Q: How does a nanobody grip a surface where acidic side chains lie beside tryptophans and other greasy groups? That is the problem at this site on 6-phosphogluconolactonase from Kocuria.

The target sequence is: MRAHDRPVPRLVPHADDDRLAEDTARRILEVLERAQDERGEATIALTGGGMGTRVIREVATHPDAQLVDWSRVNVWWSDERFLPGTDPERNGVQAADAWNESLALTWDRVHPVAGADEIDTVDAAAADYRDELAAAAAAEDSLTGLPYVDLALLSLGPDTHVASLFPGRQDVLRHDEPVFAVTDSPKPPPERVTMSLATINSADRVWLLVSGAAKADALAHIRRGTSPVAAPGSAVRGMHETLWLVTEDALPGVPQDPAEDIG

The starting nanobody is: QVKLEESGGGLVQAGGSLRLSCAASGSIDNIGYMGWFRQAPGKEREFVADIRLKNDKTYYADSVKGRFTIYRDNYKNTVYLQMNSLKPEDTAVYYCNARDPLGAKDYWGQGTQVTVSS

This is the structural model for those sequences.
Amino acid sequence: MRAHDRPVPRLVPHADDDRLAEDTARRILEVLERAQDERGEATIALTGGGMGTRVIREVATHPDAQLVDWSRVNVWWSDERFLPGTDPERNGVQAADAWNESLALTWDRVHPVAGADEIDTVDAAAADYRDELAAAAAAEDSLTGLPYVDLALLSLGPDTHVASLFPGRQDVLRHDEPVFAVTDSPKPPPERVTMSLATINSADRVWLLVSGAAKADALAHIRRGTSPVAAPGSAVRGMHETLWLVTEDALPGVPQDPAEDIG
Amino acid sequence: QVKLEESGGGLVQAGGSLRLSCAASGSIDNIGYMGWFRQAPGKEREFVADIRLKNDKTYYADSVKGRFTIYRDNYKNTVYLQMNSLKPEDTAVYYCNARDPLGAKDYWGQGTQVTVSS
Repeated sequence: MRAHDRPVPRLVPHADDDRLAEDTARRILEVLERAQDERGEATIALTGGGMGTRVIREVATHPDAQLVDWSRVNVWWSDERFLPGTDPERNGVQAADAWNESLALTWDRVHPVAGADEIDTVDAAAADYRDELAAAAAAEDSLTGLPYVDLALLSLGPDTHVASLFPGRQDVLRHDEPVFAVTDSPKPPPERVTMSLATINSADRVWLLVSGAAKADALAHIRRGTSPVAAPGSAVRGMHETLWLVTEDALPGVPQDPAEDIG
Repeated sequence: QVKLEESGGGLVQAGGSLRLSCAASGSIDNIGYMGWFRQAPGKEREFVADIRLKNDKTYYADSVKGRFTIYRDNYKNTVYLQMNSLKPEDTAVYYCNARDPLGAKDYWGQGTQVTVSS
């Protein structure tokens, strides 16, 4: 499905990081609760990064977290660093620390990427994760070969990357595998497992976190609607909703009070 | 607190076999992985094998593939390492390791010596 066949992104400005994290956490809980009302379970794909991890902590401590049945929440990662399983730079380790054992998640429904101490190569780790996705899809009789994802949460890099899809690289356009290995990443560590753009965009909702003035050039770049290879963040689109959840210091000019939550 | 107790180490001739056991007890509800690392004299500790408790999927270091088999007893929270075709290079202290599902916490046994003579 081409990007123009889907709802255009809505920009949602926030005064600062605190407001962004709090609003995003509230929105996540609403999505999860609605999904459980409709389907009896909910599925989220997470990301790393400072704000991505901050949002997880805000969800875990939010009063409305108790309205979600966490034992029926399925968790995936849009990308992971290929490092030993306990390395503090892993997105999964950071998420576990942020949850601080306060959410009653069920291990069978949480899907980490295999660690570099368990599996020989980043390619094997990607294949392992593809197998896990395929098993989940089969268990729900999926017609697409992918599990249903209510929300994919992403962070925008200062170079416009999302997940581990980096600008200037042809693997941004790769669609032969739903998950693949990235090597020679411009950010350490060099090896990553990433969902493809097609897999990310198969989610019902895709939300892009844009936190801080350091992201201002990247946000301006993706707003111009350039090609996926030039600016991978410009190419993310949920099936029914795409939000850009941004801080005002990432927008042009002097930060100002938002008129409302929606852009 | 998770407690891990290893057994089954010893002296064996090259080409022989041993079976290591690791029993987990204590606060085991959130353990997602159990497995083995080893440390030879003068070397860094290295991964040998582990098993994911949710689906029994197993992973092996290249140096032991085809010779070692990890498996578990669901009713006793015990993991076994069957080591066949042992080589002098397999001589090490073998440590049982358990981890939470996301790797934020891990636990270690005291170690059991395996010595493979030529």

A: It has to pair charges while covering nonpolar surface. Every structure and binding outcome here is computed, and none is measured. Numbering runs sequentially along each chain, without an antibody scheme.

Q: The starting nanobody is the first working design. Its K54 touches target W107, D108, V110 and E132, K57 pairs with target D128, and A104 grazes target V93, A96 and D97. Gain, loss or no change from K54->I, K57->Y and A104->V?

A: A large predicted loss, with no reliable pose. Removing two positive charges beside acidic residues is a plausible cause.

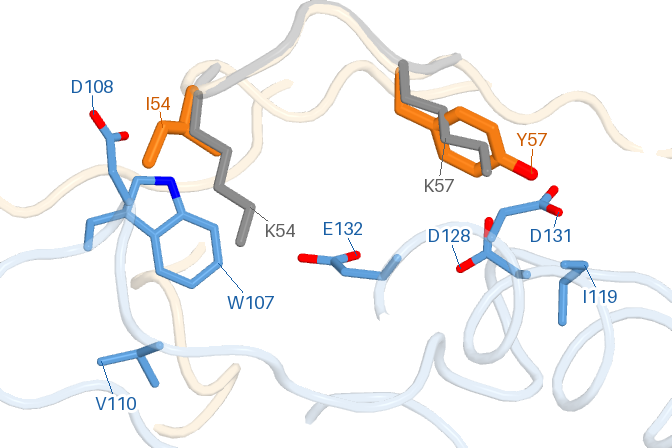
K54->I and K57->Y are overlaid on the earlier pose near target W107, D128 and E132, with old side chains gray, new ones orange and target residues blue. Here and below, any dashes link polar atoms that lie close in one sampled model; the text follows the consensus of the predictions, so the two can differ.

Q: Binder D50 lies against the like-charged target E118, L102 contacts target W77, A96, W99, V110 and P112, and G103 skims target G85, T86 and V93. Imagine D50->S, L102->Y and G103->A. How would affinity compare?

A: Lower, by prediction. S50 and A103 make only glancing contact. Y102 lies against target W99, E101 and L105 and hydrogen-bonds to the target L103 backbone, while binder P101 leaves target W107. The larger ring may displace CDR3.

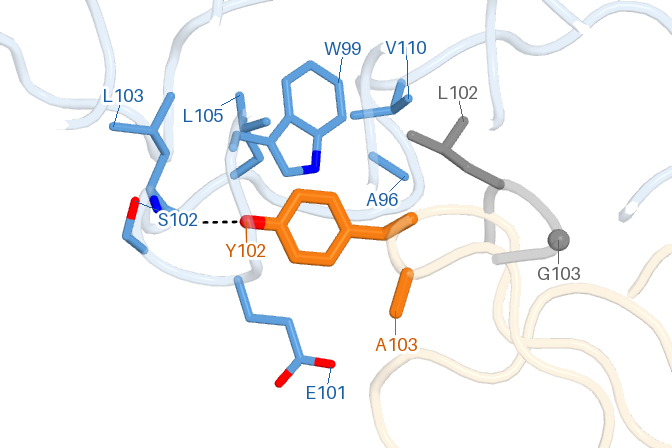
L102->Y and G103->A are shown with target A96, W99, E101 and L105.

Q: In the binder, G32 brushes target W107 and P101 rests on it. Y59 contacts target A114, E118 and I119 and hydrogen-bonds to D128. What's the verdict on G32->F, Y59->H and P101->V?

A: Strongly unfavorable: binding is predicted to be much weaker, and placement is uncertain. Changing both residues beside the tryptophan may spoil the fit there.

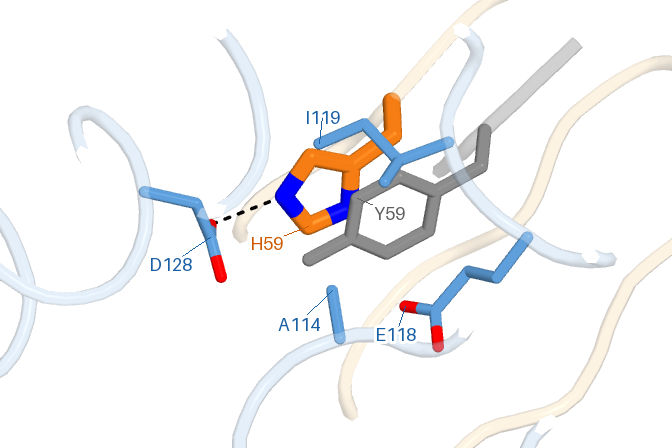
Y59->H is shown with target A114, E118, I119 and D128.

Q: Do Y59->K and G103->T give a gain, a loss or no change? They replace the binder's tyrosine at target D128 and its glycine near target V93.

A: A large computed loss, without a dependable pose. Lysine looks suited to an acidic patch, so the branched threonine may be crowding CDR3, but the two effects cannot be separated.

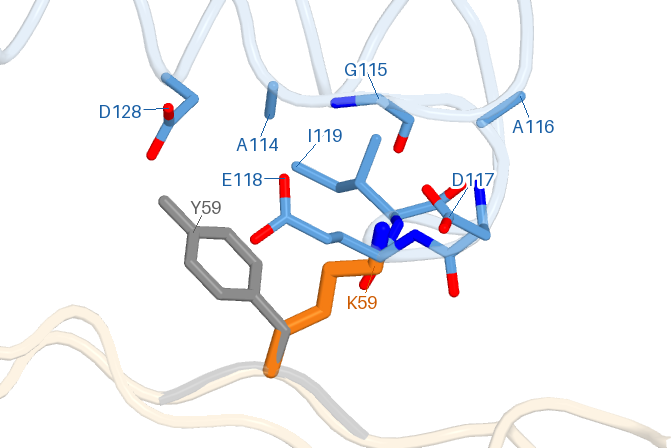
Y59->K is overlaid on the earlier pose near target E118, I119 and D128.

Q: Binder Y33 leans on target E118, while R52 forms a salt bridge with it and touches target A114. How would a version with Y33->L and R52->L compare?

A: Its predicted affinity is lower, and its position is unresolved. Leucine cannot replace arginine's charge pairing, which probably matters here.

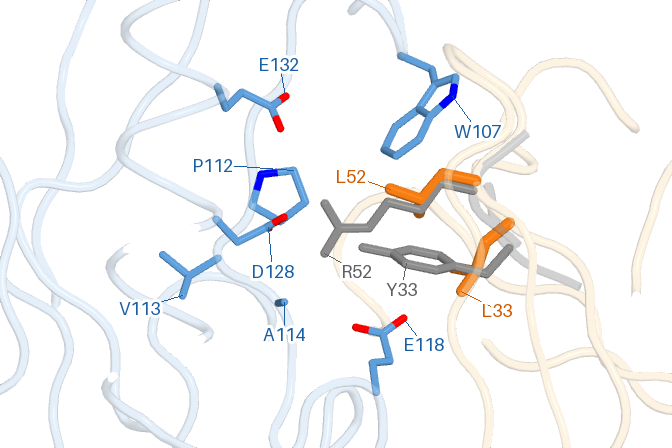
R52->L and Y33->L are shown with target A114, E118 and D128.

Q: What about R52->K, K54->R and A104->R? The old binder residues sit by target E118, E132 and V93, respectively.

A: Very unfavorable in the prediction, with no trustworthy pose. Both CDR2 charges survive, so lysine's shorter reach at 52 or arginine's bulk at 104 could be responsible.

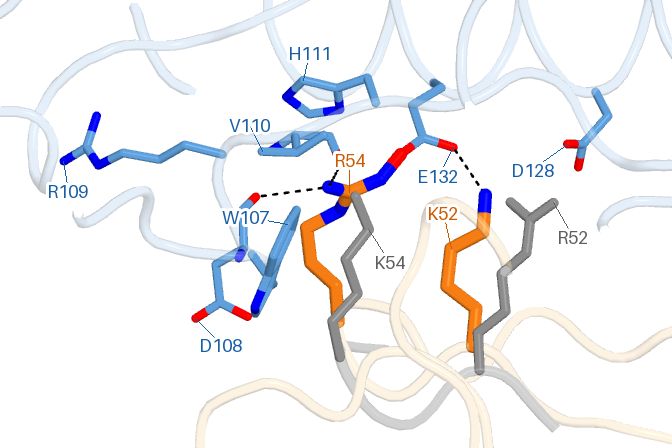
K54->R and R52->K are shown with target W107, D108, D128 and E132.

Q: Binder G32 is at the edge of target W107, and L102 is in the nonpolar patch around target W99. Gain, loss or no change from G32->I and L102->M?

A: A large predicted loss, with no settled placement. Both replacements are greasy, which suggests that shape matters too, or that CDR1 needs glycine's flexibility.

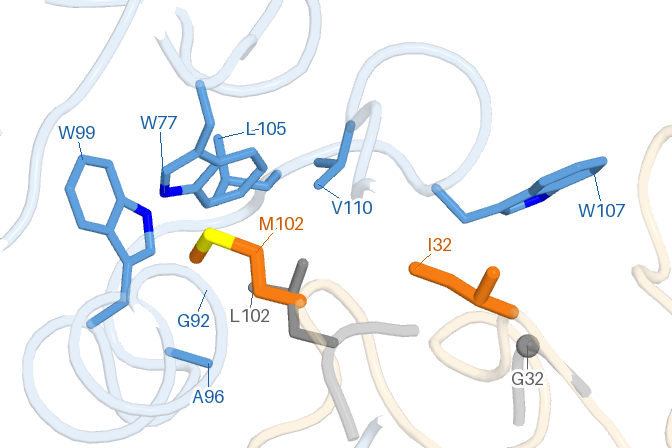
L102->M and G32->I are shown with target W77, W99, W107 and V110.

Q: Suppose the binder carries D50->E beside target E118, L102->E in the W99 patch, and G103->M near target V93. Where does affinity go?

A: Much lower, the model says, and it finds no convincing pose. Putting a carboxylate on nonpolar surface is probably costly, and a longer acid at 50 may worsen repulsion.

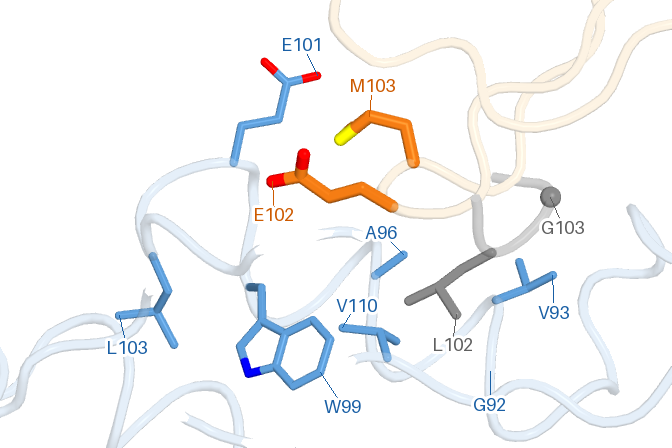
L102->E and G103->M are overlaid on the earlier pose near target V93, A96, W99 and E101.

Q: Binder G32 skims target W107, R52 pairs with target E118, and D106 grazes target T86. What's the verdict on G32->Y, R52->E and D106->E?

A: Far weaker predicted binding, with the pose in doubt. Reversing the charge at 52 likely turns attraction into repulsion, though added bulk at 32 is also suspect.

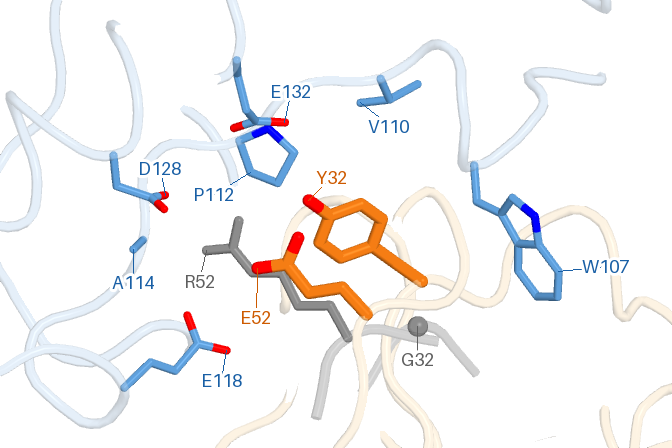
R52->E and G32->Y are shown with target W107, E118, D128 and E132.

Q: Binder R52, K57 and P101 meet target E118, D128 and W107, respectively. Do R52->K, K57->R and P101->Y gain or lose?

A: They lose heavily in the prediction, and no clear pose emerges. Charge is conserved, so the cause may be lysine's geometry at 52 or the loss of proline's rigidity.

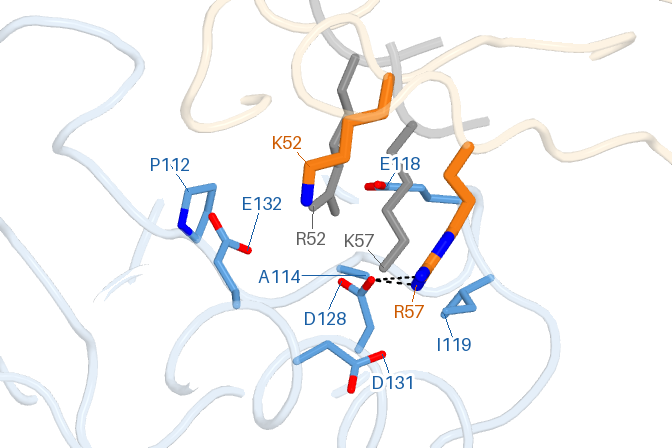
R52->K and K57->R are shown with target E118, D128, D131 and E132.

Q: Binder K54 touches target W107 and D108, hydrogen-bonds to the V110 backbone and pairs with E132. G103 hardly reaches target G85, T86 and V93. How would affinity compare with just K54->R and G103->A?

A: Higher, as predicted, and this becomes the working design. R54 keeps the salt bridge and hydrogen-bonds to target H111 and the backbones of W107, D108 and V110. A103 meets target E101, while binder L102 shifts toward target L105 and bonds to W99 through its backbone. Arginine's extra hydrogen-bond donors may help. Both mutations appear in earlier losses, so their partners there probably matter.

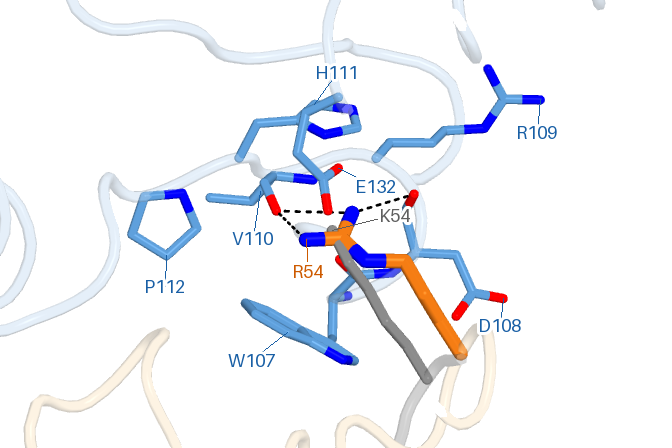
K54->R is shown with target W107, D108, V110, H111 and E132.

Q: In that design, Y33 rests on target E118, L53 has no lasting contact, and D106 grazes target T86. What's the verdict on Y33->A, L53->R and D106->Q?

A: Favorable: predicted binding is stronger, and all three carry forward. A33 loses contact, R53 lies against target W107, and Q106 touches target T86 and hydrogen-bonds to D117. Binder R52 gains a salt bridge to target D128, and binder R99 gains one to E118. Removing an acid and adding a base plausibly suits this acidic surface.

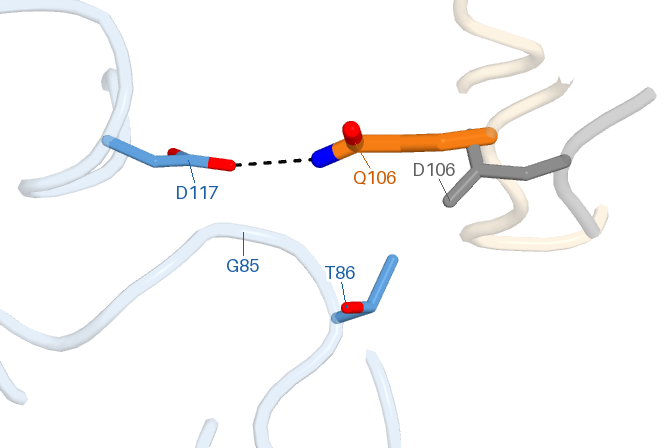
D106->Q is shown with target G85, T86 and D117.

Q: Binder K57 now pairs with target D128 and D131, Y59 touches target I119 and D128, and L102 contacts target W99, L105, T106, W107 and V110. Gain, loss or no change from K57->R, Y59->G and L102->V?

A: A predicted gain, giving a new working design. R57 bridges target D128 and E132, while G59 has no stable contact. V102 keeps leucine's partners except W107, which binder N30 now engages. Binder R52 leaves target E118. Smaller side chains may let the loops resettle, although no mutation earns the credit alone.

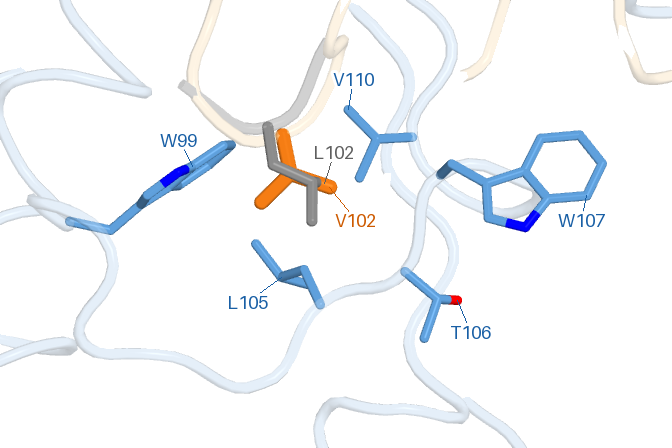
L102->V is shown with target W99, L105, T106, W107 and V110.

Q: Binder R52 and R57 both pair with target D128 and E132, and R53 lies on target W107. Picture R52->K, R53->L and R57->H. How does affinity compare?

A: It is predicted to fall. K52 keeps both salt bridges and L53 still touches target W107, but H57 loses contact. Histidine is shorter and mostly neutral, making 57 a likely contributor.

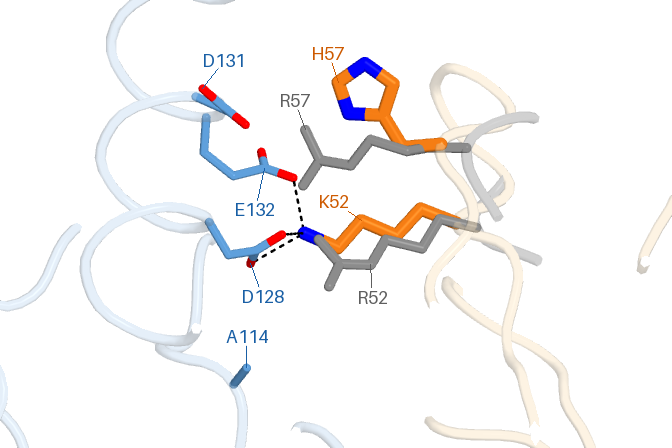
R52->K and R57->H are shown with target D128, D131 and E132.

Q: Binder N30 touches target W107 and hydrogen-bonds to its backbone, while P101 rests on target W107 and P112. What's the verdict on N30->E and P101->V?

A: Strongly unfavorable by prediction, with no reliable pose. Glutamate lacks asparagine's side-chain donor and valine lacks proline's ring, so both holds on the tryptophan may suffer.

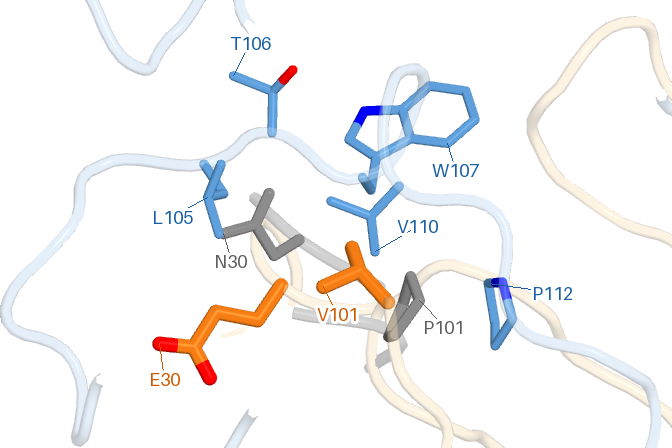
P101->V and N30->E are shown with target L105, W107 and P112.

Q: Binder N30 holds target W107, R54 hydrogen-bonds to the target D108 backbone, and R57 bridges target D128 and E132. Gain, loss or no change from N30->H, R54->M and R57->H?

A: A large predicted loss. H30 only brushes target L105 and W107, and H57 barely reaches D128. M54 lies against target W107 and D108 without the hydrogen bond. Packing apparently cannot replace these polar links.

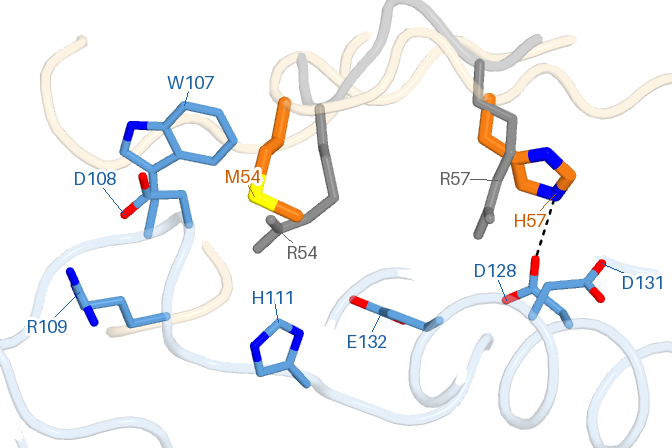
R54->M and R57->H are shown with target W107, D108, D128 and E132.

Q: Which design is best overall?

A: The one carrying Y33->A, L53->R, K54->R, K57->R, Y59->G, L102->V, G103->A and D106->Q. It is predicted to bind far better than the start, with a confidently modelled interface.

Its sequence is: QVKLEESGGGLVQAGGSLRLSCAASGSIDNIGAMGWFRQAPGKEREFVADIRRRNDRTGYADSVKGRFTIYRDNYKNTVYLQMNSLKPEDTAVYYCNARDPVAAKQYWGQGTQVTVSS

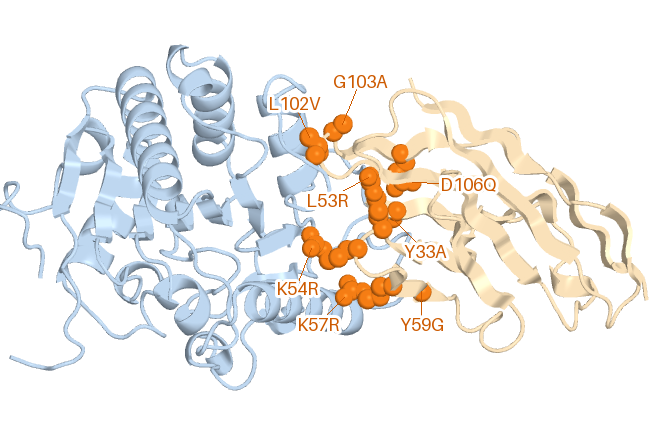
The final complex shows the target in pale blue and the binder in pale orange, with side chains that differ from the start as orange spheres.

Q: What does this target want from a binder?

A: The predictions favor long, positive side chains against its acids: binder R52 and R57 at target D128 and E132, R99 at E118, and K105 at E101. They favor hydrogen-bond donors too, with binder N30 and R54 at the target W107 and D108 backbones and Q106 at D117. Binder R53 and P101 cover target W107, while compact V102, A103 and A104 fit the surface around target L105, E101 and V93. The tyrosines at binder 33 and 59 appear dispensable.

They disfavor bulk at binder 32, 103 and 104, acids at 30, 52 and 102, neutral residues at 54 and 57, and replacing R52 or P101. Every step combines mutations, so these preferences remain inferences.